# Fitting a two-helix minibinder to a bacterial pyrophosphokinase

How do you grip a surface that is both oily and acidic? Our target, 2-amino-4-hydroxy-6-hydroxymethyldihydropteridine pyrophosphokinase from Flavobacteriales, offers a patch of nonpolar side chains bordered by loops carrying aspartate and glutamate. A binder has to cover the patch without stranding the nearby charges and backbone groups, which would otherwise be bonded to water.

Target: MTATHEYYVALGSNMGDREEHLRWAVNYLNQSGTVTARSHRYGNPPMGFDSSEAFENAVVVWRTSLAPEEALSYVLEGERMRGRPRRADGAPYEDRPIDIDLLTWSGKNWESDSLSLPHPRMNERAFVLVPLADVLGDQSVIPEELNTDELIDLGSL

Starting binder, 64 residues: MSKKGSKKEREREREKKARERHIKKLEKRLEELIKEGKDPELAAIVFGLLIQAIRAYEKDFINQ

Predicted complex (target, then binder):
């Protein structure tokens, strides 16, 4: 019996056709497993019509036979295929068409030099927690003090 | 730096209390999920979030 792993995965895009990049990432994850659930897409609407700061984020549930370090390698390769040049983090100043971040692993902990699950910063990011709450069906995971007002539901992924 | 009562110190204390409230909210939610017993996968995710929130809180405000 092949072990099955389940990851909650954050997807983000802040350039180009953001929705297309998110959908590409879903198809990419489906090549090595199955995306079993998807949040809606959430974005920051342009203020004063400055769309250079716009982004879209979603969270998906991905079941795969890939264990944590293999899953990390797989998602990093996906980012590399869409991004030029290659960067590992999702910092805005080193933008890529798609960010794919592992958030949790089958309700378990994983710690290594390259990967910590649950993701160490997920509790700090509205653009992670809002779509995560959506896919979980549980809004209580969002801290009351976290500002979510600028995240708009942009429809289904 | 000895900037007592500064804007930075007040912001840090606010952040610390917000983190404490979030931890308590996750604890309460986890207790409800365990009591209901209907959604062990959600409970496991909430537990992971809780543990991560506690670790981050300790790193940022306790173990300095």
């Amino acid at each position: 019996m092949t072990a099955t792993h389940e990851y909650y995965v954050a997807l983000g895009s802040n350039m180009g056709d953001r929705e297309e990049h998110l959908r590409w990432a879903v198809n990419y994850l489906n090549q090595s497993g199955t995306v079993t659930a998807r949040s809606h897409r959430y974005g920051n609407p342009p203020m004063g019509f400055d769309s250079s700061e716009a982004f879209e984020n979603a969270v998906v549930v991905w079941r795969t036979s890939l264990a944590p370090e293999e899953a990390l390698s797989y998602v990093l390769e996906g980012e590399r295929m869409r991004g030029r040049p290659r960067r590992a983090d999702g910092a805005p100043y080193e933008d890529r068409p798609i960010d794919i971040d592992l958030l949790t692993w089958s309700g378990k902990n994983w710690e290594s030099d390259s990967l910590s699950l649950p993701h160490p910063r997920m509790n700090e990011r509205a653009f992670v927690l809002v779509p995560l709450a959506d896919v979980l069906g549980d809004q209580s995971v969002i801290p009351e003090e976290l500002n979510t007002d600028e995240l708009i539901d942009l429809g289904s992924l | 730096m000895s900037k007592k009562g500064s804007k930075k110190e007040r912001e840090r204390e606010r952040e610390k209390k917000a983190r404490e409230r979030h931890i308590k909210k996750l604890e309460k939610r986890l207790e409800e999920l365990i009591k209901e017993g209907k959604d062990p996968e959600l409970a496991a995710i909430v537990f992971g979030l809780l543990i991560q929130a506690i670790r981050a809180y300790e790193k940022d405000f306790i173990n300095q």

Binder helix 1 runs along the target's D138 to E145 stretch, while helix 2 lies across Y8, T104, L132 and L136. Each mutant is built on, and compared with, the best design so far, which we call the incumbent. The structures are computed rather than measured, so every effect on binding is a prediction.

Mutant 1. A53G removes a methyl group from binder helix 2, where A53 only grazes the target's N123. Our model suggests that the mutation hinders recognition of the target. No reliable bound arrangement emerges, and so slight a contact hardly explains that. Glycine's flexibility may destabilize the helix.

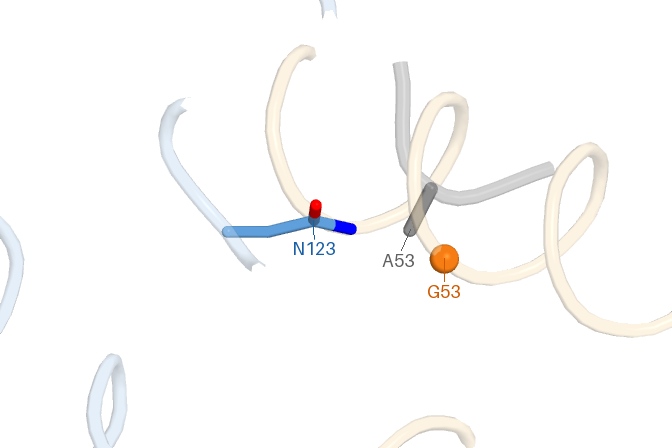
A53G beside the target's N123, with the old side chain in gray, the new one in orange and target residues in blue. These views use one predicted model apiece and draw its polar contacts as dashes; only those that persist from model to model count as bonds in the text.

Mutant 2. K25V, L42R and I45L come together. K25 rests against the target's S140 and hydrogen-bonds to its I142 backbone, L42 touches target L136 and D138, and I45 sits on target Y8, T104 and L136. Carrying these mutations, the binder is predicted to interact far more weakly than the incumbent, and the model cannot place it with confidence. Valine cannot make lysine's side-chain hydrogen bond, and leucine branches differently from isoleucine, but we cannot separate the three effects.

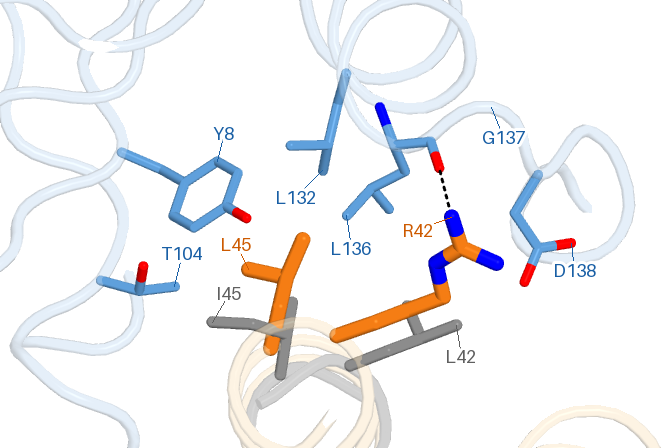
I45L and L42R, with target residues including Y8, T104, L136 and D138.

Mutant 3. R21H, K25H and R29N replace three basic residues on helix 1. R21 and R29 form salt bridges with the target's E145 and D138, respectively, and K25 bonds to its I142 backbone. With these introduced, predicted affinity falls steeply. There is no dependable complex to inspect, but shorter, largely neutral side chains would plausibly give up both reach and attraction to this acidic stretch.

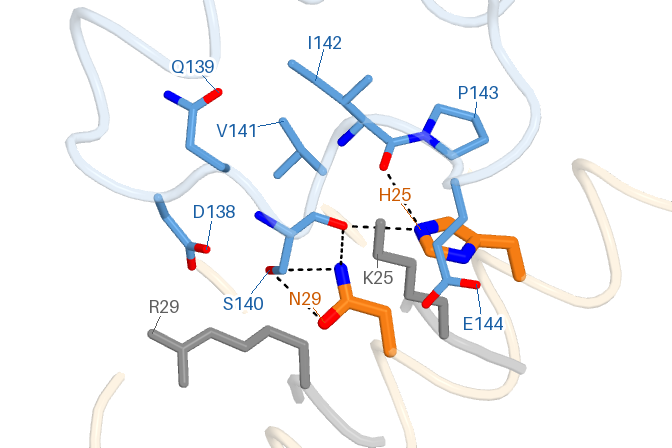
K25H and R29N alongside the target's D138 to E144.

Mutant 4. H22Y changes a helix 1 residue that touches the target's N123 and P143 and hydrogen-bonds to its V141 backbone. A quick computational pass says it seems to help binding. Y22 keeps those interactions, adds a hydrogen bond to N123 and also leans against V141. The larger ring probably fills this space better. The H22Y mutant becomes the incumbent.

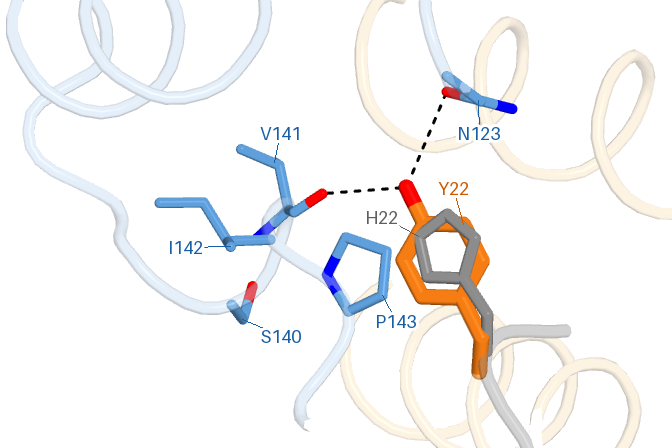
H22Y with the target's N123 and S140 to P143.

Mutant 5. L49A and Q52H both fall on helix 2. L49 nestles among the target's M122, L132 and V141, with a backbone hydrogen bond to N123, while Q52 touches target P118 and bonds to its backbone. The model suggests that the pair severely hinders recognition, and it finds no convincing way to dock the mutant. Shrinking leucine to alanine likely leaves a hydrophobic gap, though the histidine may contribute too.

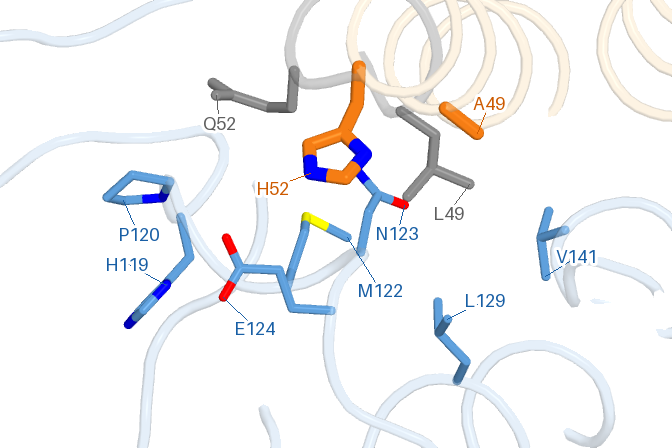
L49A and Q52H, with target residues including H119, M122, N123 and V141.

Mutant 6. L42K and G48I alter a leucine lying against the target's L136 and D138 and a glycine that just brushes target P118. Carrying both, the binder forms a stronger predicted interaction than the incumbent. K42 keeps leucine's neighbors and adds a hydrogen bond to the L136 backbone, while I48 covers T104 and P118. Nearby contacts shift: the binder's I45 now reaches L132, and its Q52 trades the P118 bond for one to the H119 backbone and touches N123, while L49 loses its bond to N123. Added nonpolar coverage and an amine near the acidic loop could both help. The two mutations are carried forward.

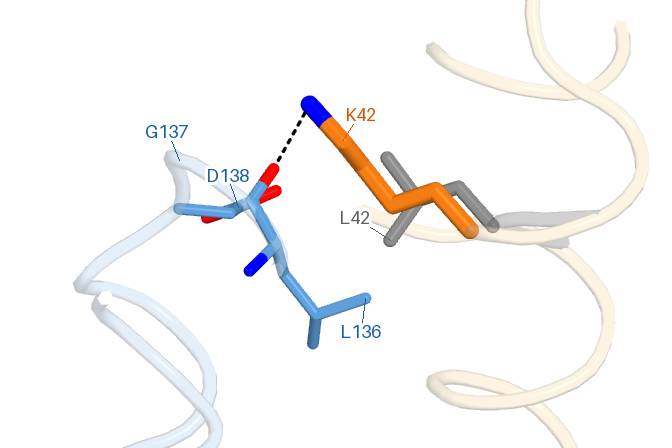
L42K beside the target's L136, G137 and D138.

Mutant 7. Next come A44T, L49T and Q52S. A44 skims the target's G107, L49 contacts target M122, N123, L132 and V141, and Q52 bonds to the H119 backbone. With these introduced, modeled affinity falls. T44 remains peripheral. T49 regains the backbone bond to N123 but keeps only V141 among its nonpolar partners, and S52 makes just glancing contacts. The smaller side chains at 49 and 52 probably leave this surface poorly covered.

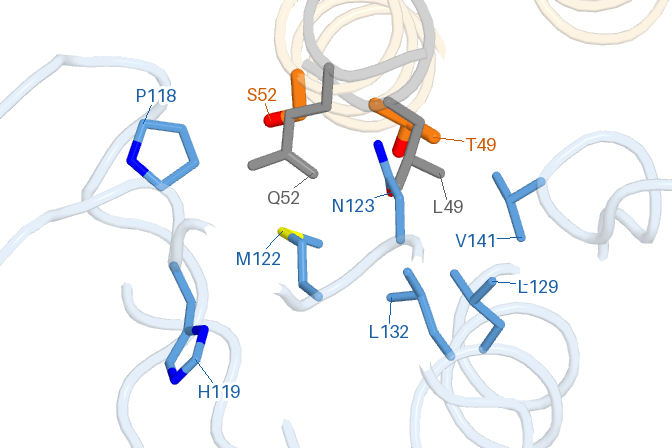
L49T and Q52S, with target residues including H119, M122, N123, L132 and V141.

Mutant 8. A18Q, I45V and Q52M span both helices. A18 touches the target's E145, I45 sits among target Y8, T104, L132 and L136, and Q52 bonds to the H119 backbone. At a first computed look, the set seems to hurt binding. Q18 still meets E145, but V45 no longer reaches T104, and M52 exchanges the hydrogen bond for contact with P120 and M122. The binder's R21 also loses its salt bridge to E145. Any of these losses could account for the decline.

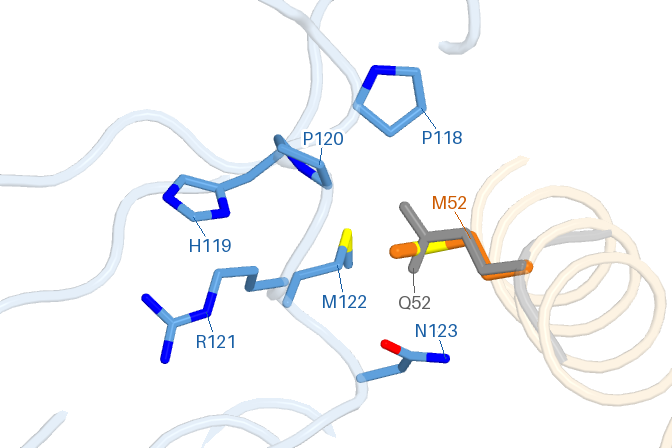
Q52M beside the target's P118 to N123.

Mutant 9. A44E puts a carboxylate where alanine lightly touches the target's G107. Our model suggests that this makes little difference to recognition. E44 settles more closely against G107 but finds no charged partner, consistent with a position at the rim of the interface. The incumbent stays.

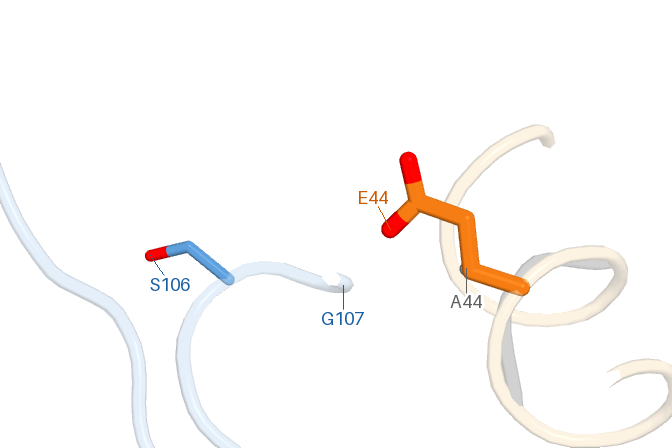
A44E next to the target's S106 and G107.

Mutant 10. E15M, E41S and A44S arrive together. E15 has no lasting contact, E41 sits against the target's like-charged E6, and A44 is at the edge by target G107. Carrying all three, the binder is expected to interact more strongly than the incumbent. S41 hydrogen-bonds to E6 and Y8, M15 lies against E145, and S44 stays marginal. Turning repulsion into hydrogen bonding is an appealing explanation, although M15 and the lower overall negative charge may share the credit. All three are kept. In this new incumbent, the binder's R21 pairs with E144 instead of E145, and its R19 pairs with E145.

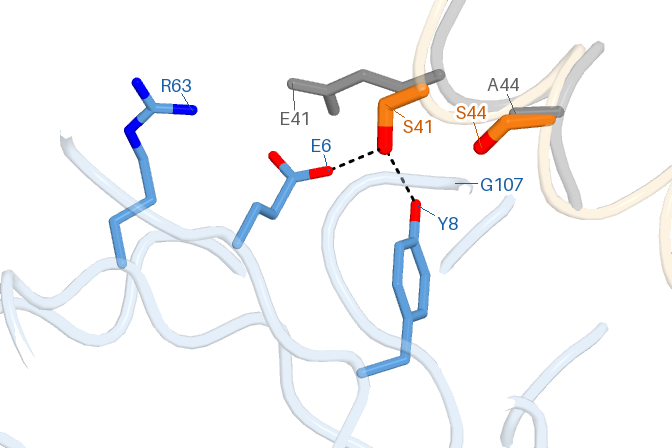
E41S and A44S with the target's E6, Y8, R63 and G107.

Mutant 11. Y22F removes the hydroxyl from a tyrosine that bonds to the target's V141 backbone and lies over V141, I142 and P143. With this introduced, computed affinity holds about steady. F22 keeps the ring contacts without the hydrogen bond, and the binder's K25 loses a bond to the target's S140 backbone. The ring therefore seems to matter more than the hydroxyl. The incumbent keeps its tyrosine.

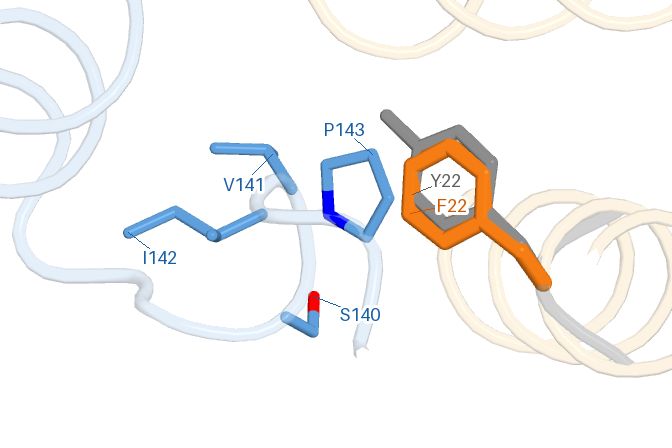
Y22F against the target's S140 to P143.

Mutant 12. R19H and Y22R change the arginine paired with the target's E145 and the tyrosine covering target V141 to P143. On a quick modeling pass, they seem to hurt binding. H19 makes no persistent contact. R22 bonds to N123 and the V141 backbone, but of the ring's other contacts it keeps only P143. The added hydrogen bonding apparently cannot offset the combined loss of a salt bridge and ring coverage.

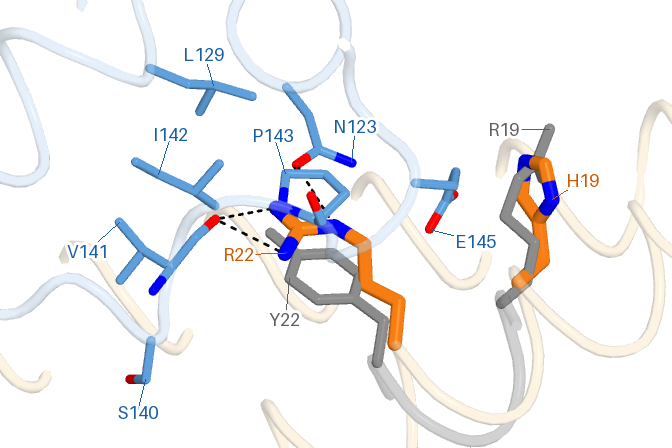
R19H and Y22R, with target residues including N123, V141, P143 and E145.

Mutant 13. Q52Y enlarges the glutamine that touches the target's N123 and bonds to its H119 backbone. The model suggests that recognition is essentially unchanged. Y52 bonds to the backbones of P118 and H119 and spreads over H119, P120, M122 and N123, while the binder's K25 loses its S140 bond. The contacts do not clearly explain why this broader footprint brings no gain. Q52 stays.

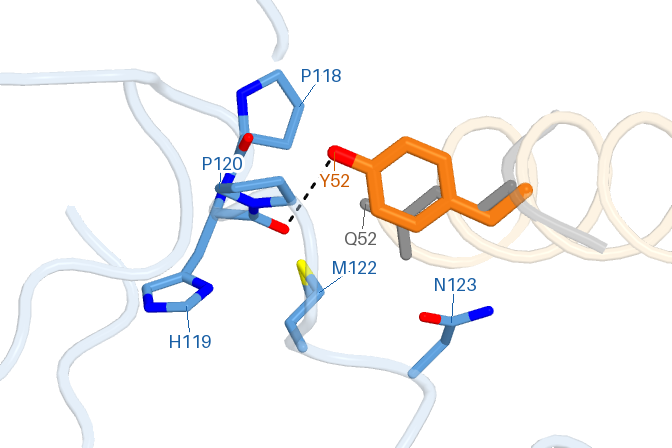
Q52Y with the target's P118, H119, P120, M122 and N123.

Mutant 14. M15Q, A18E and Y22R all lie on helix 1, where M15 touches the target's E145, A18 touches target E144, and Y22 covers V141 to P143. Carrying them, the binder forms a weaker predicted interaction than the incumbent. Q15 has no stable partner, E18 brings a negative charge up to E145, and R22 again swaps ring coverage for a bond to N123. The binder's K25 gains a salt bridge to E144, but repulsion and lost nonpolar contact probably outweigh it.

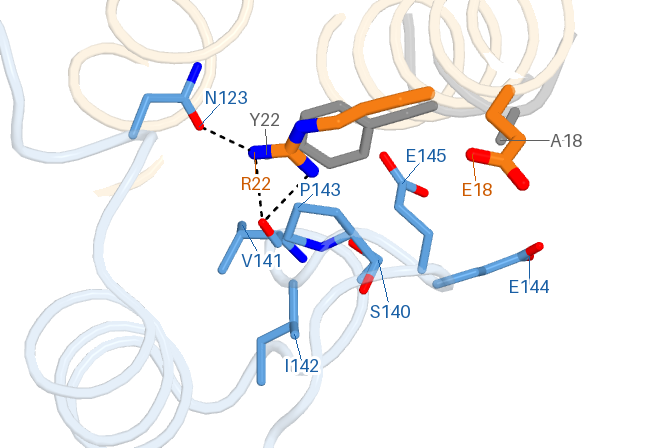
A18E and Y22R with the target's N123 and S140 to E145.

Mutant 15. Here the mutations are A18I, K25L and I45R. A18 sits by the target's E144, K25 bonds to the target backbone at S140 and I142, and I45 occupies the patch around Y8, L132 and L136. With these introduced, predicted affinity drops sharply, and no trustworthy complex results. Burying arginine in a mostly nonpolar patch should be costly, and leucine cannot replace lysine's hydrogen bonds, though neither is tested alone.

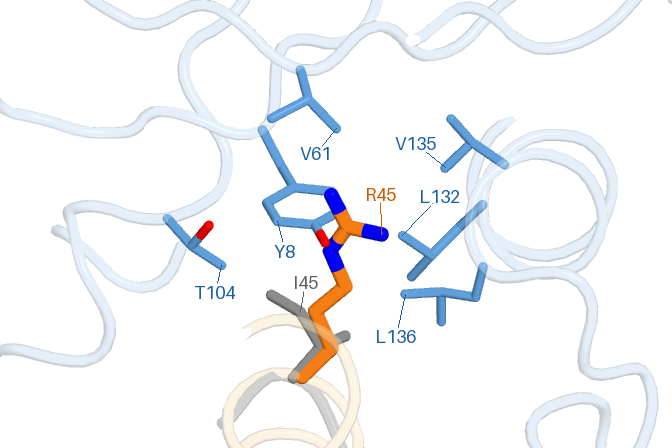
I45R, laid onto the incumbent's pose, with target residues including Y8, T104, L132 and L136.

Mutant 16. R21K, Y22K and I45L replace the arginine paired with the target's E144, the ring over target V141 to P143, and the isoleucine on the nonpolar patch. A quick pass predicts that they badly hurt binding, and leaves the binder's placement uncertain. Losing the ring is a plausible cause, but even the conservative swaps at 21 and 45 change the side chains' shapes and could contribute.

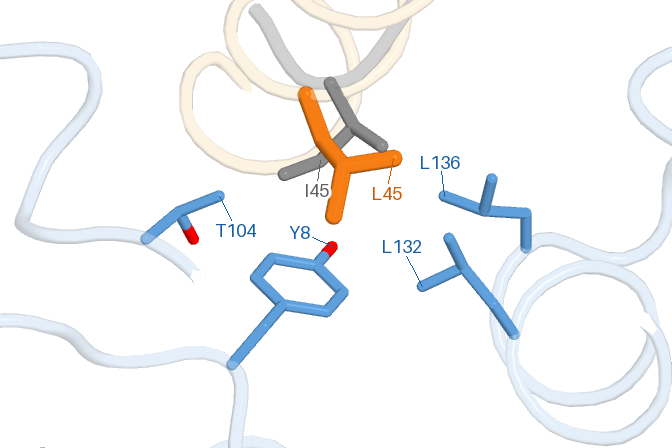
I45L with the target's Y8, T104, L132 and L136.

The best design overall is mutant 10, which carries E15M, H22Y, E41S, L42K, A44S and G48I. It is predicted to bind far better than the starting design, with a confidently modeled interface.

Final binder: MSKKGSKKERERERMKKARERYIKKLEKRLEELIKEGKDPSKASIVFILLIQAIRAYEKDFINQ

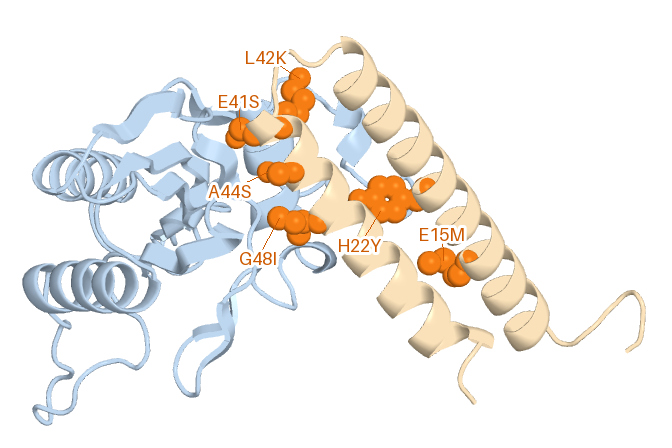
The whole final complex, with the target in pale blue, the binder in pale orange and side chains that differ from the start as orange spheres.

So what does this target want? On binder helix 2, the predictions favor sizable nonpolar side chains: I45 against the target's Y8, T104, L132 and L136, I48 over T104 and P118, and L49 by N123 and V141. Around them, they favor a small hydrogen-bonding residue at 41, facing target E6 and Y8, and lysine at 42, reaching the L136 backbone. Position 52 accepts glutamine or tyrosine, both of which bond to the target's H119 backbone, and position 44 looks tolerant.

On helix 1, the predictions favor tyrosine or phenylalanine at 22, covering the target's V141 to P143. Long basic side chains serve the acidic stretch, with R19, R21 and R29 pairing with target E145, E144 and D138, and K25 bonding to the backbone between them. M15 adds a contact with E145.

The predictions argue against glycine at 53, acidic residues facing the target's E6 or E145, replacing the ring at 22 with a basic side chain, and disturbing K25, I45 or L49. Apart from the glycine, these warnings come from mutations made in groups, so they are less certain for any single position.